The binder covers a patch of glutamate 5-kinase from the Terrabacteria group made up of a helix with exposed hydrophobic side chains, neighbouring strands, and loops rich in charged residues. Every structure and outcome described here is a computational prediction, and none has been measured.

Target sequence: MGTRFFSRDQGLGAFKLWLLHGKPVSGRVYVDEGAARAVCCNASLLPVGITGVEGSFSAGDAVSVCDQEGRELARGIVDYSSEELEAVKGLRSQEAAEVLPHTSPDAIHRDYLVLVE

Starting minibinder, 69 residues: SVEEQLEELARELGRQFERAYRHHRRRRLRARGGAELERVKADTERRLNRHGETYVRGAARILREAAQQ

Here is the predicted structure of the unmutated complex.
């Protein structure tokens, strides 16, 4: 059963539209293949899966989540500033906690992550 | 004007979504176990849906009142 591919907060229609069309995007976050698959399967985006960061943003800003070819997969609200995310990108959770001990384990929580398509 | 009323409603919706995000981020950072975290996630979805529904009802009211001029 392929129900996971479309269980990504389907009850959030107005929020999805607002995130995709109403809230300005302040930057881009590039992800590896594993993170891209996880995001498409309704998982939160973790710092370990992030390979690049573009733009200047604060926690609470929207960013575009892109694959390695630059294709936008999703949009989401980041729990990190661009500077914080640059510091912890690619690090596993234990390593990230040593660098930024007061931050969320998620770079983008799944409740605030919306697939573009 | 109708356009001005709809724009203001959309800005209010945006502020409500941002407030909901900040509230839930704070709760996620304070959660002390999986059960509490799951309650925070359920509350997030419910709150976002409620704000969205309030927006739709408000927009319909604005349009209905304009049609009665």
């Amino acid at each position: 059963m392929g129900t996971r591919f479309f269980s990504r907060d389907q009850g959030l229609g107005a929020f999805k539209l607002w995130l995709l069309h109403g809230k300005p995007v302040s930057g881009r976050v590039y992800v590896d293949e594993g993170a891209a698959r996880a995001v498409c399967c309704n998982a939160s985006l973790l710092p370990v899966g992030i390979t690049g960061v573009e733009g200047s943003f604060s926690a609470g800003d929207a960013v575009s989540v892109c694959d390695q070819e630059g294709r936008e997969l999703a949009r989401g609200i980041v729990d990190y500033s661009s500077e914080e995310l640059e510091a912890v990108k690619g690090l596993r959770s234990q390593e990230a906690a040593e660098v930024l001990p007061h931050t969320s384990p998620d770079a983008i929580h799944r409740d605030y992550l919306v697939l573009v398509e | 004007s109708v356009e001005e009323q709809l724009e203001e409603l959309a800005r209010e919706l945006g502020r409500q979504f941002e407030r909901a995000y900040r509230h839930h981020r704070r709760r996620r950072l304070r959660a002390r176990g999986g059960a509490e975290l799951e309650r925070v996630k359920a509350d997030t979805e419910r709150r976002l849906n409620r704000h969205g529904e309030t927006y739709v009802r408000g927009a319909a009211r604005i349009l209905r009142e304009a049609a009665q001029q």

On binder helix 1, F17 and E18 lie against target W18, while Y21, R25 and R28 gather around target D79. On binder helix 2, E45, L48 and N49 meet the target helix around L12 and F15. Each round modifies the incumbent, the best design so far.

Round 1 evaluates K41R, which helps predicted binding. On helix 2, K41 rests against target H109, close to the like charge of target R110. Arginine gives up the H109 contact and remains near R110, so the contacts do not explain the gain. The K41R variant becomes the incumbent.

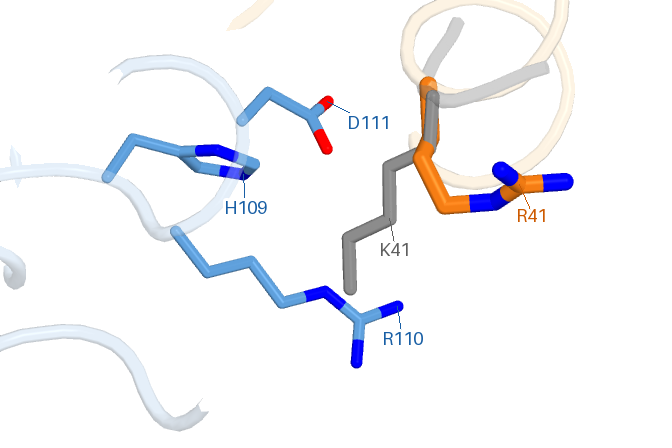
Close-up of K41R, with the old side chain in gray, the new one in orange, and target H109, R110 and D111 in blue. Only one of the repeated predictions is pictured each time, with dashes for its possible hydrogen bonds; a bond that most other predictions lack is treated as absent in the text.

Round 2, on L9A, R41K and G52A: predicted binding goes down. Binder position 9 has no steady target contact in either form. The restored lysine only grazes target L12 and D111, and A52 brushes target A14, where glycine brushes G11 as well. Undoing the previous gain may contribute, but the substitutions are not separated here. The incumbent stays.

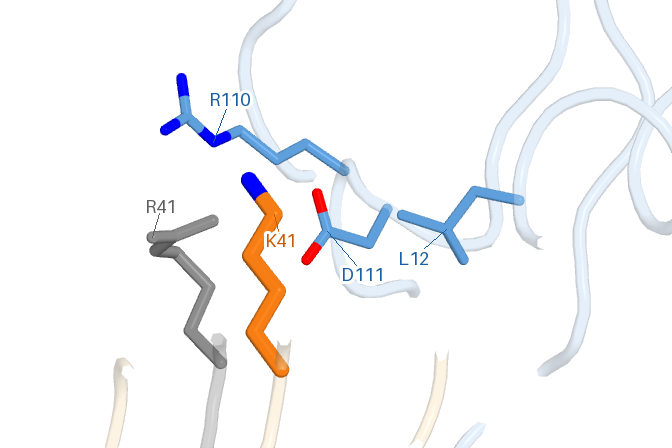
R41K with target L12, R110 and D111.

In round 3, the F17M variant is a worse predicted binder than the incumbent. The F17 ring sits against A14, F15 and W18 on the target helix, and with methionine the binder cannot be placed with confidence. A flexible chain is probably a poor replacement for a broad, rigid ring on this aromatic surface. F17 is kept.

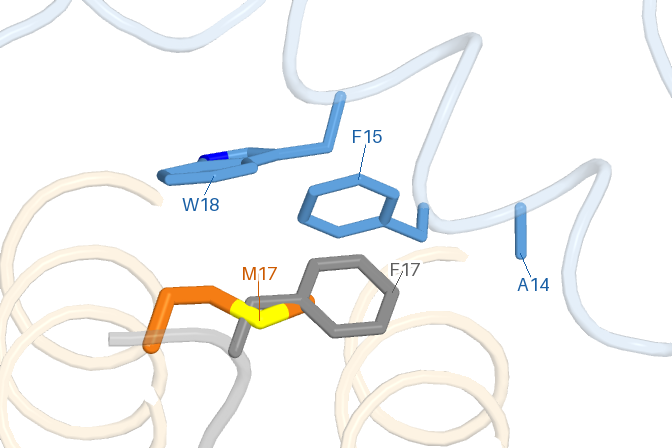
F17M with target A14, F15 and W18.

Round 4 evaluates E18V, which hurts modelled binding. Binder E18 lies along target W18 and forms a salt bridge with target K23. Valine does neither and only skims target K23, A59, G60 and D61. The binder shifts, with F17 moving off target A14 toward K23 and I77, and E45 leaving target L12. This suggests that E18 helps set the binder's position, and it is retained.

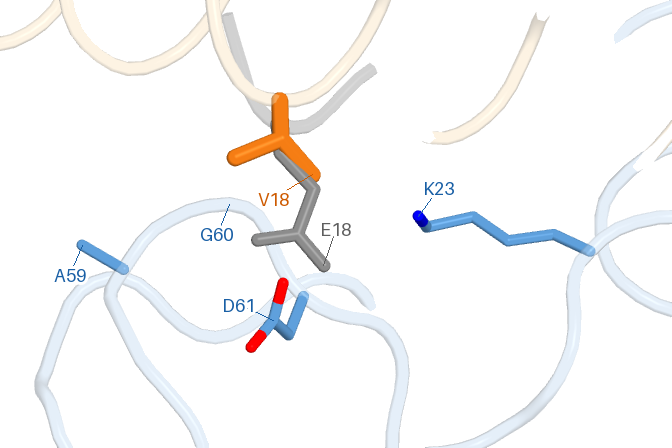
E18V with target K23, A59, G60 and D61, the old binder laid onto the new pose.

Round 5, on H24V, R28Y and T44V: predicted binding goes down sharply. In the incumbent, R28 pairs with target D79 and leans on H109, while T44 contacts target Y112 and H24 just reaches it. The variant has no reliable placement. Losing the R28 salt bridge is a plausible cost, though any of the substitutions could be responsible. None is carried forward.

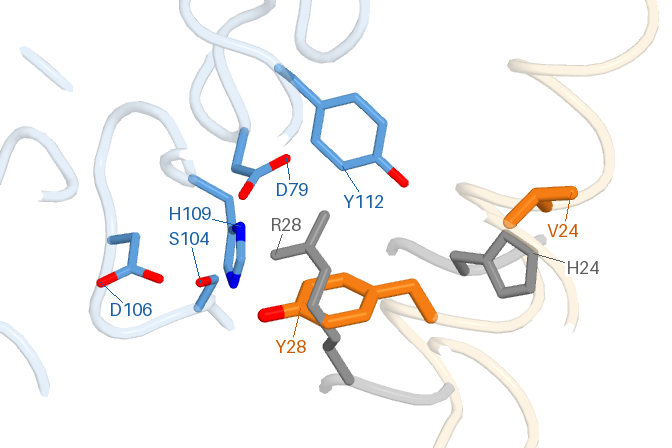
R28Y and H24V with target D79, S104, D106, H109 and Y112.

In round 6, the L48A variant is computed to be a worse binder than the incumbent. L48 reaches from helix 2 to target F15 and Y112, whereas alanine reaches only F15. The pose moves, separating binder F17 from target A14 and binder E18 from target W18, and bringing E18 near the like charge of target D61. Leucine's bulk appears to keep the binder seated, and L48 stays.

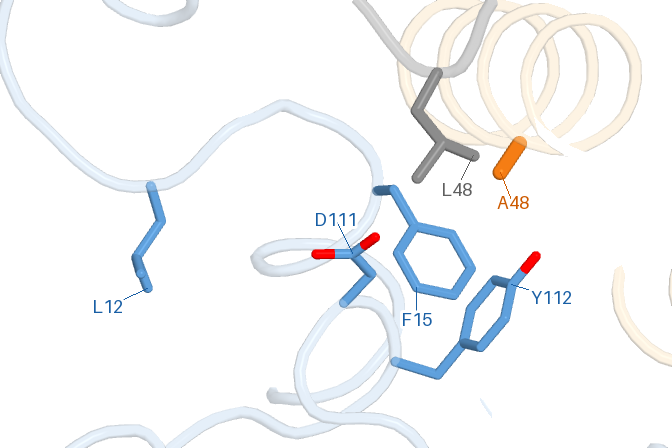
L48A with target L12, F15, D111 and Y112.

Round 7 evaluates Y21V, which hurts predicted binding. On helix 1, Y21 fits against target G60, I77 and Y112, and hydrogen bonds to target D79 and the backbone of V78. Valine offers nonpolar contact with target F15 and Y112 but makes neither bond. The site seems to need tyrosine's reach, its hydroxyl, or both. The incumbent stands.

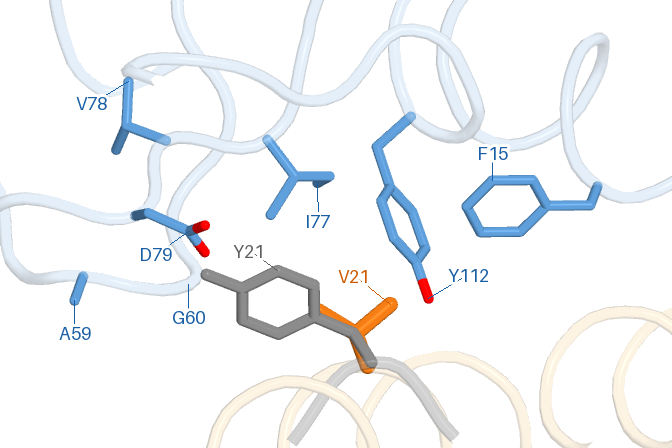
Y21V with target F15, G60, I77, V78, D79 and Y112.

Round 8, on R41E, E45L and L48F: expected binding goes down. These helix 2 substitutions reverse the charge near target R110, put a hydrophobic residue beside target L12, and enlarge the side chain facing target F15 and Y112. No dependable pose emerges. Phenylalanine may crowd the space that leucine fills, but its effect cannot be told from the others. The set is dropped.

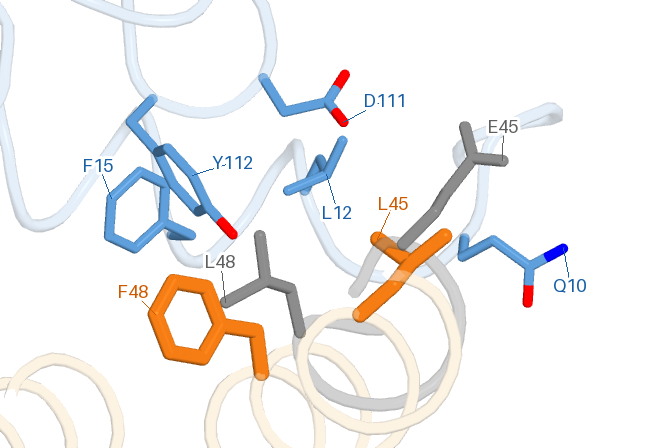
L48F and E45L with target Q10, L12, F15, D111 and Y112.

In round 9, the G52Y variant is a better predicted binder than the incumbent. G52, on helix 2, scarcely meets target G11 and A14, while tyrosine lies across Q10, G11 and A14. Small target residues leave room for a ring to settle against the helix, which probably accounts for the gain. Nearby, binder L48 trades target Y112 for G11 and L12, and binder E45 leaves L12 and sits near the like charge of target D9. Binder R41 is no longer close to target R110. G52Y joins K41R in the incumbent.

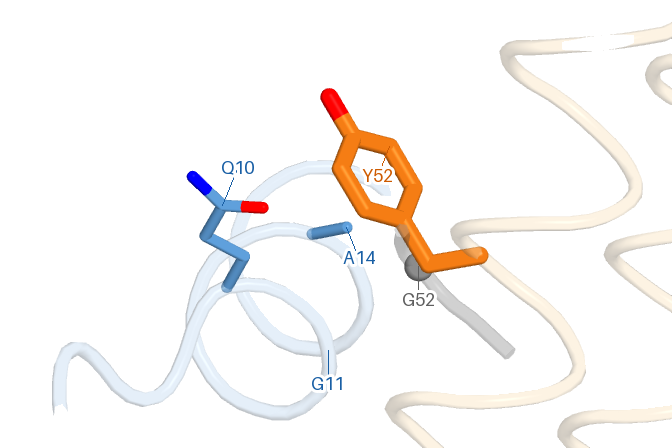
G52Y with target Q10, G11 and A14.

Round 10 evaluates F17V, E18D and E45P, which together hurt predicted binding severely. Valine removes the ring that meets target A14, F15 and W18, aspartate shortens the acid paired with target K23, and proline risks breaking helix 2 near target D9. With no trustworthy pose for the variant, these remain possible causes only. The incumbent is unchanged.

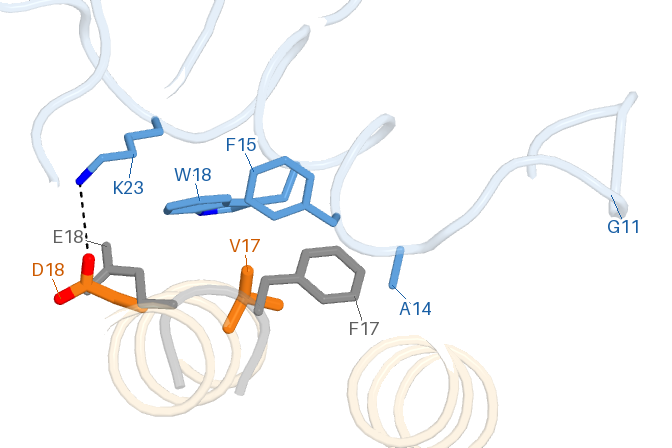
F17V and E18D with target G11, A14, F15, W18 and K23.

Round 11, on Y21T: modelled binding goes down steeply. Like valine, threonine contacts target F15 and Y112, but loses G60, I77 and the hydrogen bonds to V78 and D79. A hydroxyl on so short a side chain apparently cannot stand in for one at the end of a ring. Y21 is kept.

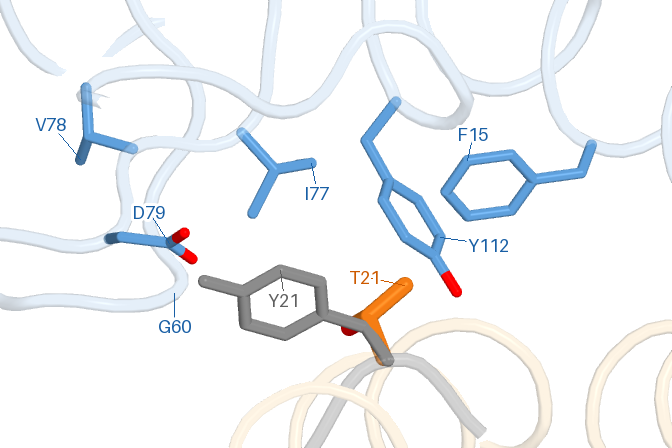
Y21T with target F15, G60, I77, V78, D79 and Y112.

In round 12, the variant with E18D, R47E and Y52M is a worse predicted binder than the incumbent. D18 preserves both the contact with target W18 and the salt bridge to K23, and binder position 47 has no steady partner before or after. M52 holds target A14 but lets go of Q10 and G11. That reduced coverage is the most visible explanation, although it is not isolated. All three substitutions are discarded.

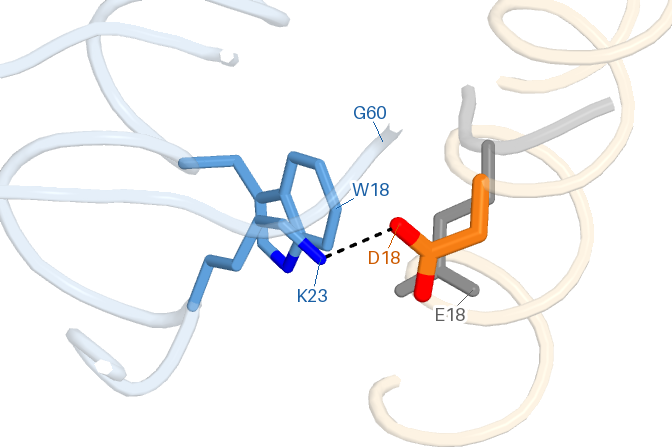
E18D with target W18, K23 and G60.

Round 13 evaluates L29P, which greatly hurts computed binding. L29, late in helix 1, rests on the target loop at T103 and S104, and proline makes no lasting contact. Proline also lacks the backbone amide hydrogen that a helix uses, so it may distort the segment presenting binder R25 and R28 to target D79. L29 stays.

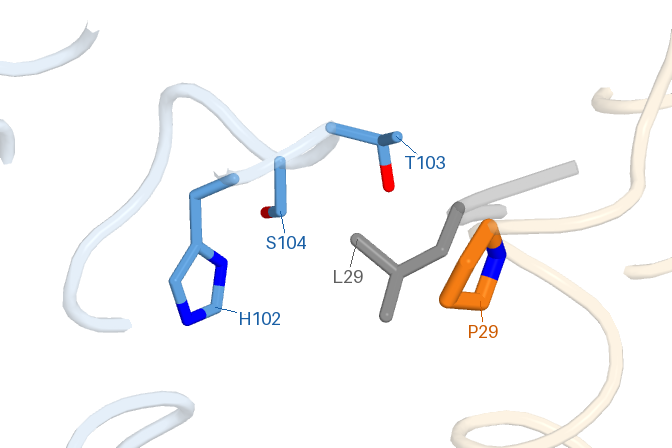
L29P with target H102, T103 and S104.

Round 14, on E18Y: predicted binding falls a long way. Tyrosine removes the charge that pairs with target K23 and puts a bulky ring beside target W18, and the binder's placement becomes uncertain. Taken with E18V, this suggests that hydrophobic surface, small or large, does not replace the acid here. E18 is retained.

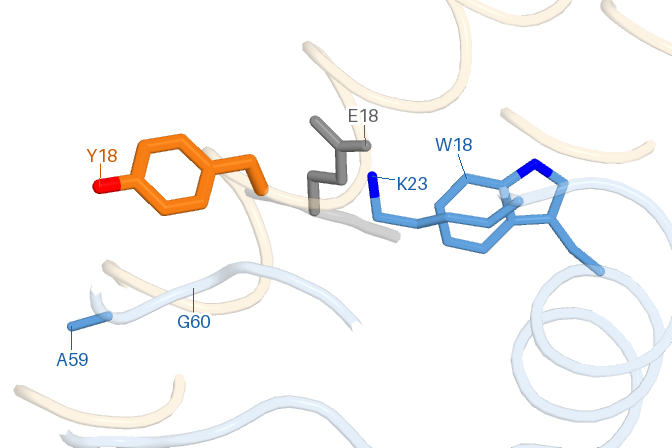
E18Y with target W18, K23, A59 and G60.

In round 15, the variant with E18Q, R28K and N49G is expected to bind worse than the incumbent. Q18 hydrogen bonds to target K23 and the G60 backbone but loses the salt bridge and the W18 contact. K28 still pairs with target D79 but no longer leans on H109. G49 gives up the hydrogen bond to the target G11 backbone and may loosen helix 2. Each substitution sheds something, so the loss cannot be assigned to one. The incumbent holds.

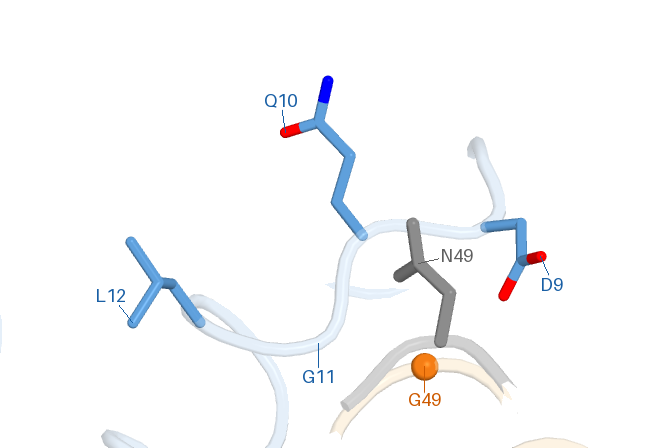
N49G with target D9, Q10, G11 and L12.

Round 16 evaluates E45L, N49D and A60E, which together help predicted binding greatly. L45 removes an acid from beside target D9 and settles against target L12. D49 keeps the hydrogen bond to the target G11 backbone, and binder position 60 has no steady contact either way. Elsewhere, binder R41 gains contact with target D111 while returning near R110, and binder L29 leaves target T103. Exchanging repulsion for hydrophobic contact at position 45 is a plausible reason, but E45L is never tested alone and also belongs to the losing set of round 8. All three substitutions are carried forward.

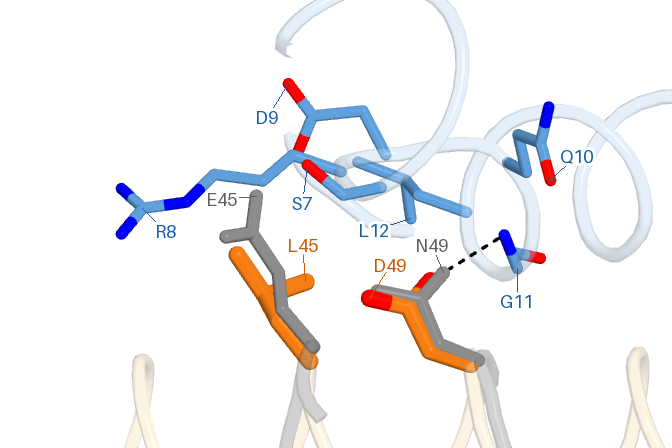
N49D and E45L with target S7, R8, D9, Q10, G11 and L12.

The best design overall carries K41R, E45L, N49D, G52Y and A60E. It is predicted to bind far better than the start, and its interface is modelled with confidence.

Final sequence: SVEEQLEELARELGRQFERAYRHHRRRRLRARGGAELERVRADTLRRLDRHYETYVRGAERILREAAQQ

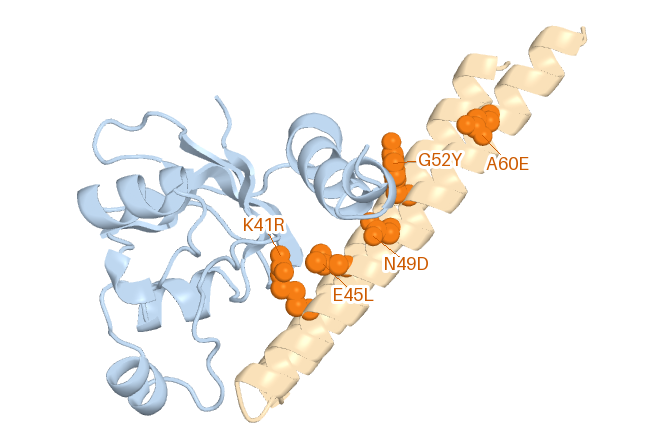
The whole final complex, with the target in pale blue, the binder in pale orange, and side chains that differ from the start as orange spheres.

On binder helix 1, the predictions favor phenylalanine at 17 against target A14, F15 and W18, glutamate at 18 paired with target K23, and tyrosine at 21, long enough to hydrogen bond to target V78 and D79. Leucine at 29 covers target S104. The favored design also keeps R25 and R28 at target D79 and H24 at target Y112, though none of these is tested alone.

On binder helix 2, the predictions favor covering the target helix from Q10 to F15, with leucine at 48 and tyrosine at 52. Leucine at 45 and a hydrogen-bonding side chain at 49 are supported only by combined substitutions, and arginine is preferred to lysine at 41 for no clear structural reason. The predictions argue against replacing the rings at 17 and 21 with smaller or more flexible side chains, making 18 hydrophobic, trimming 48 to alanine, and placing proline in the helices that face the target.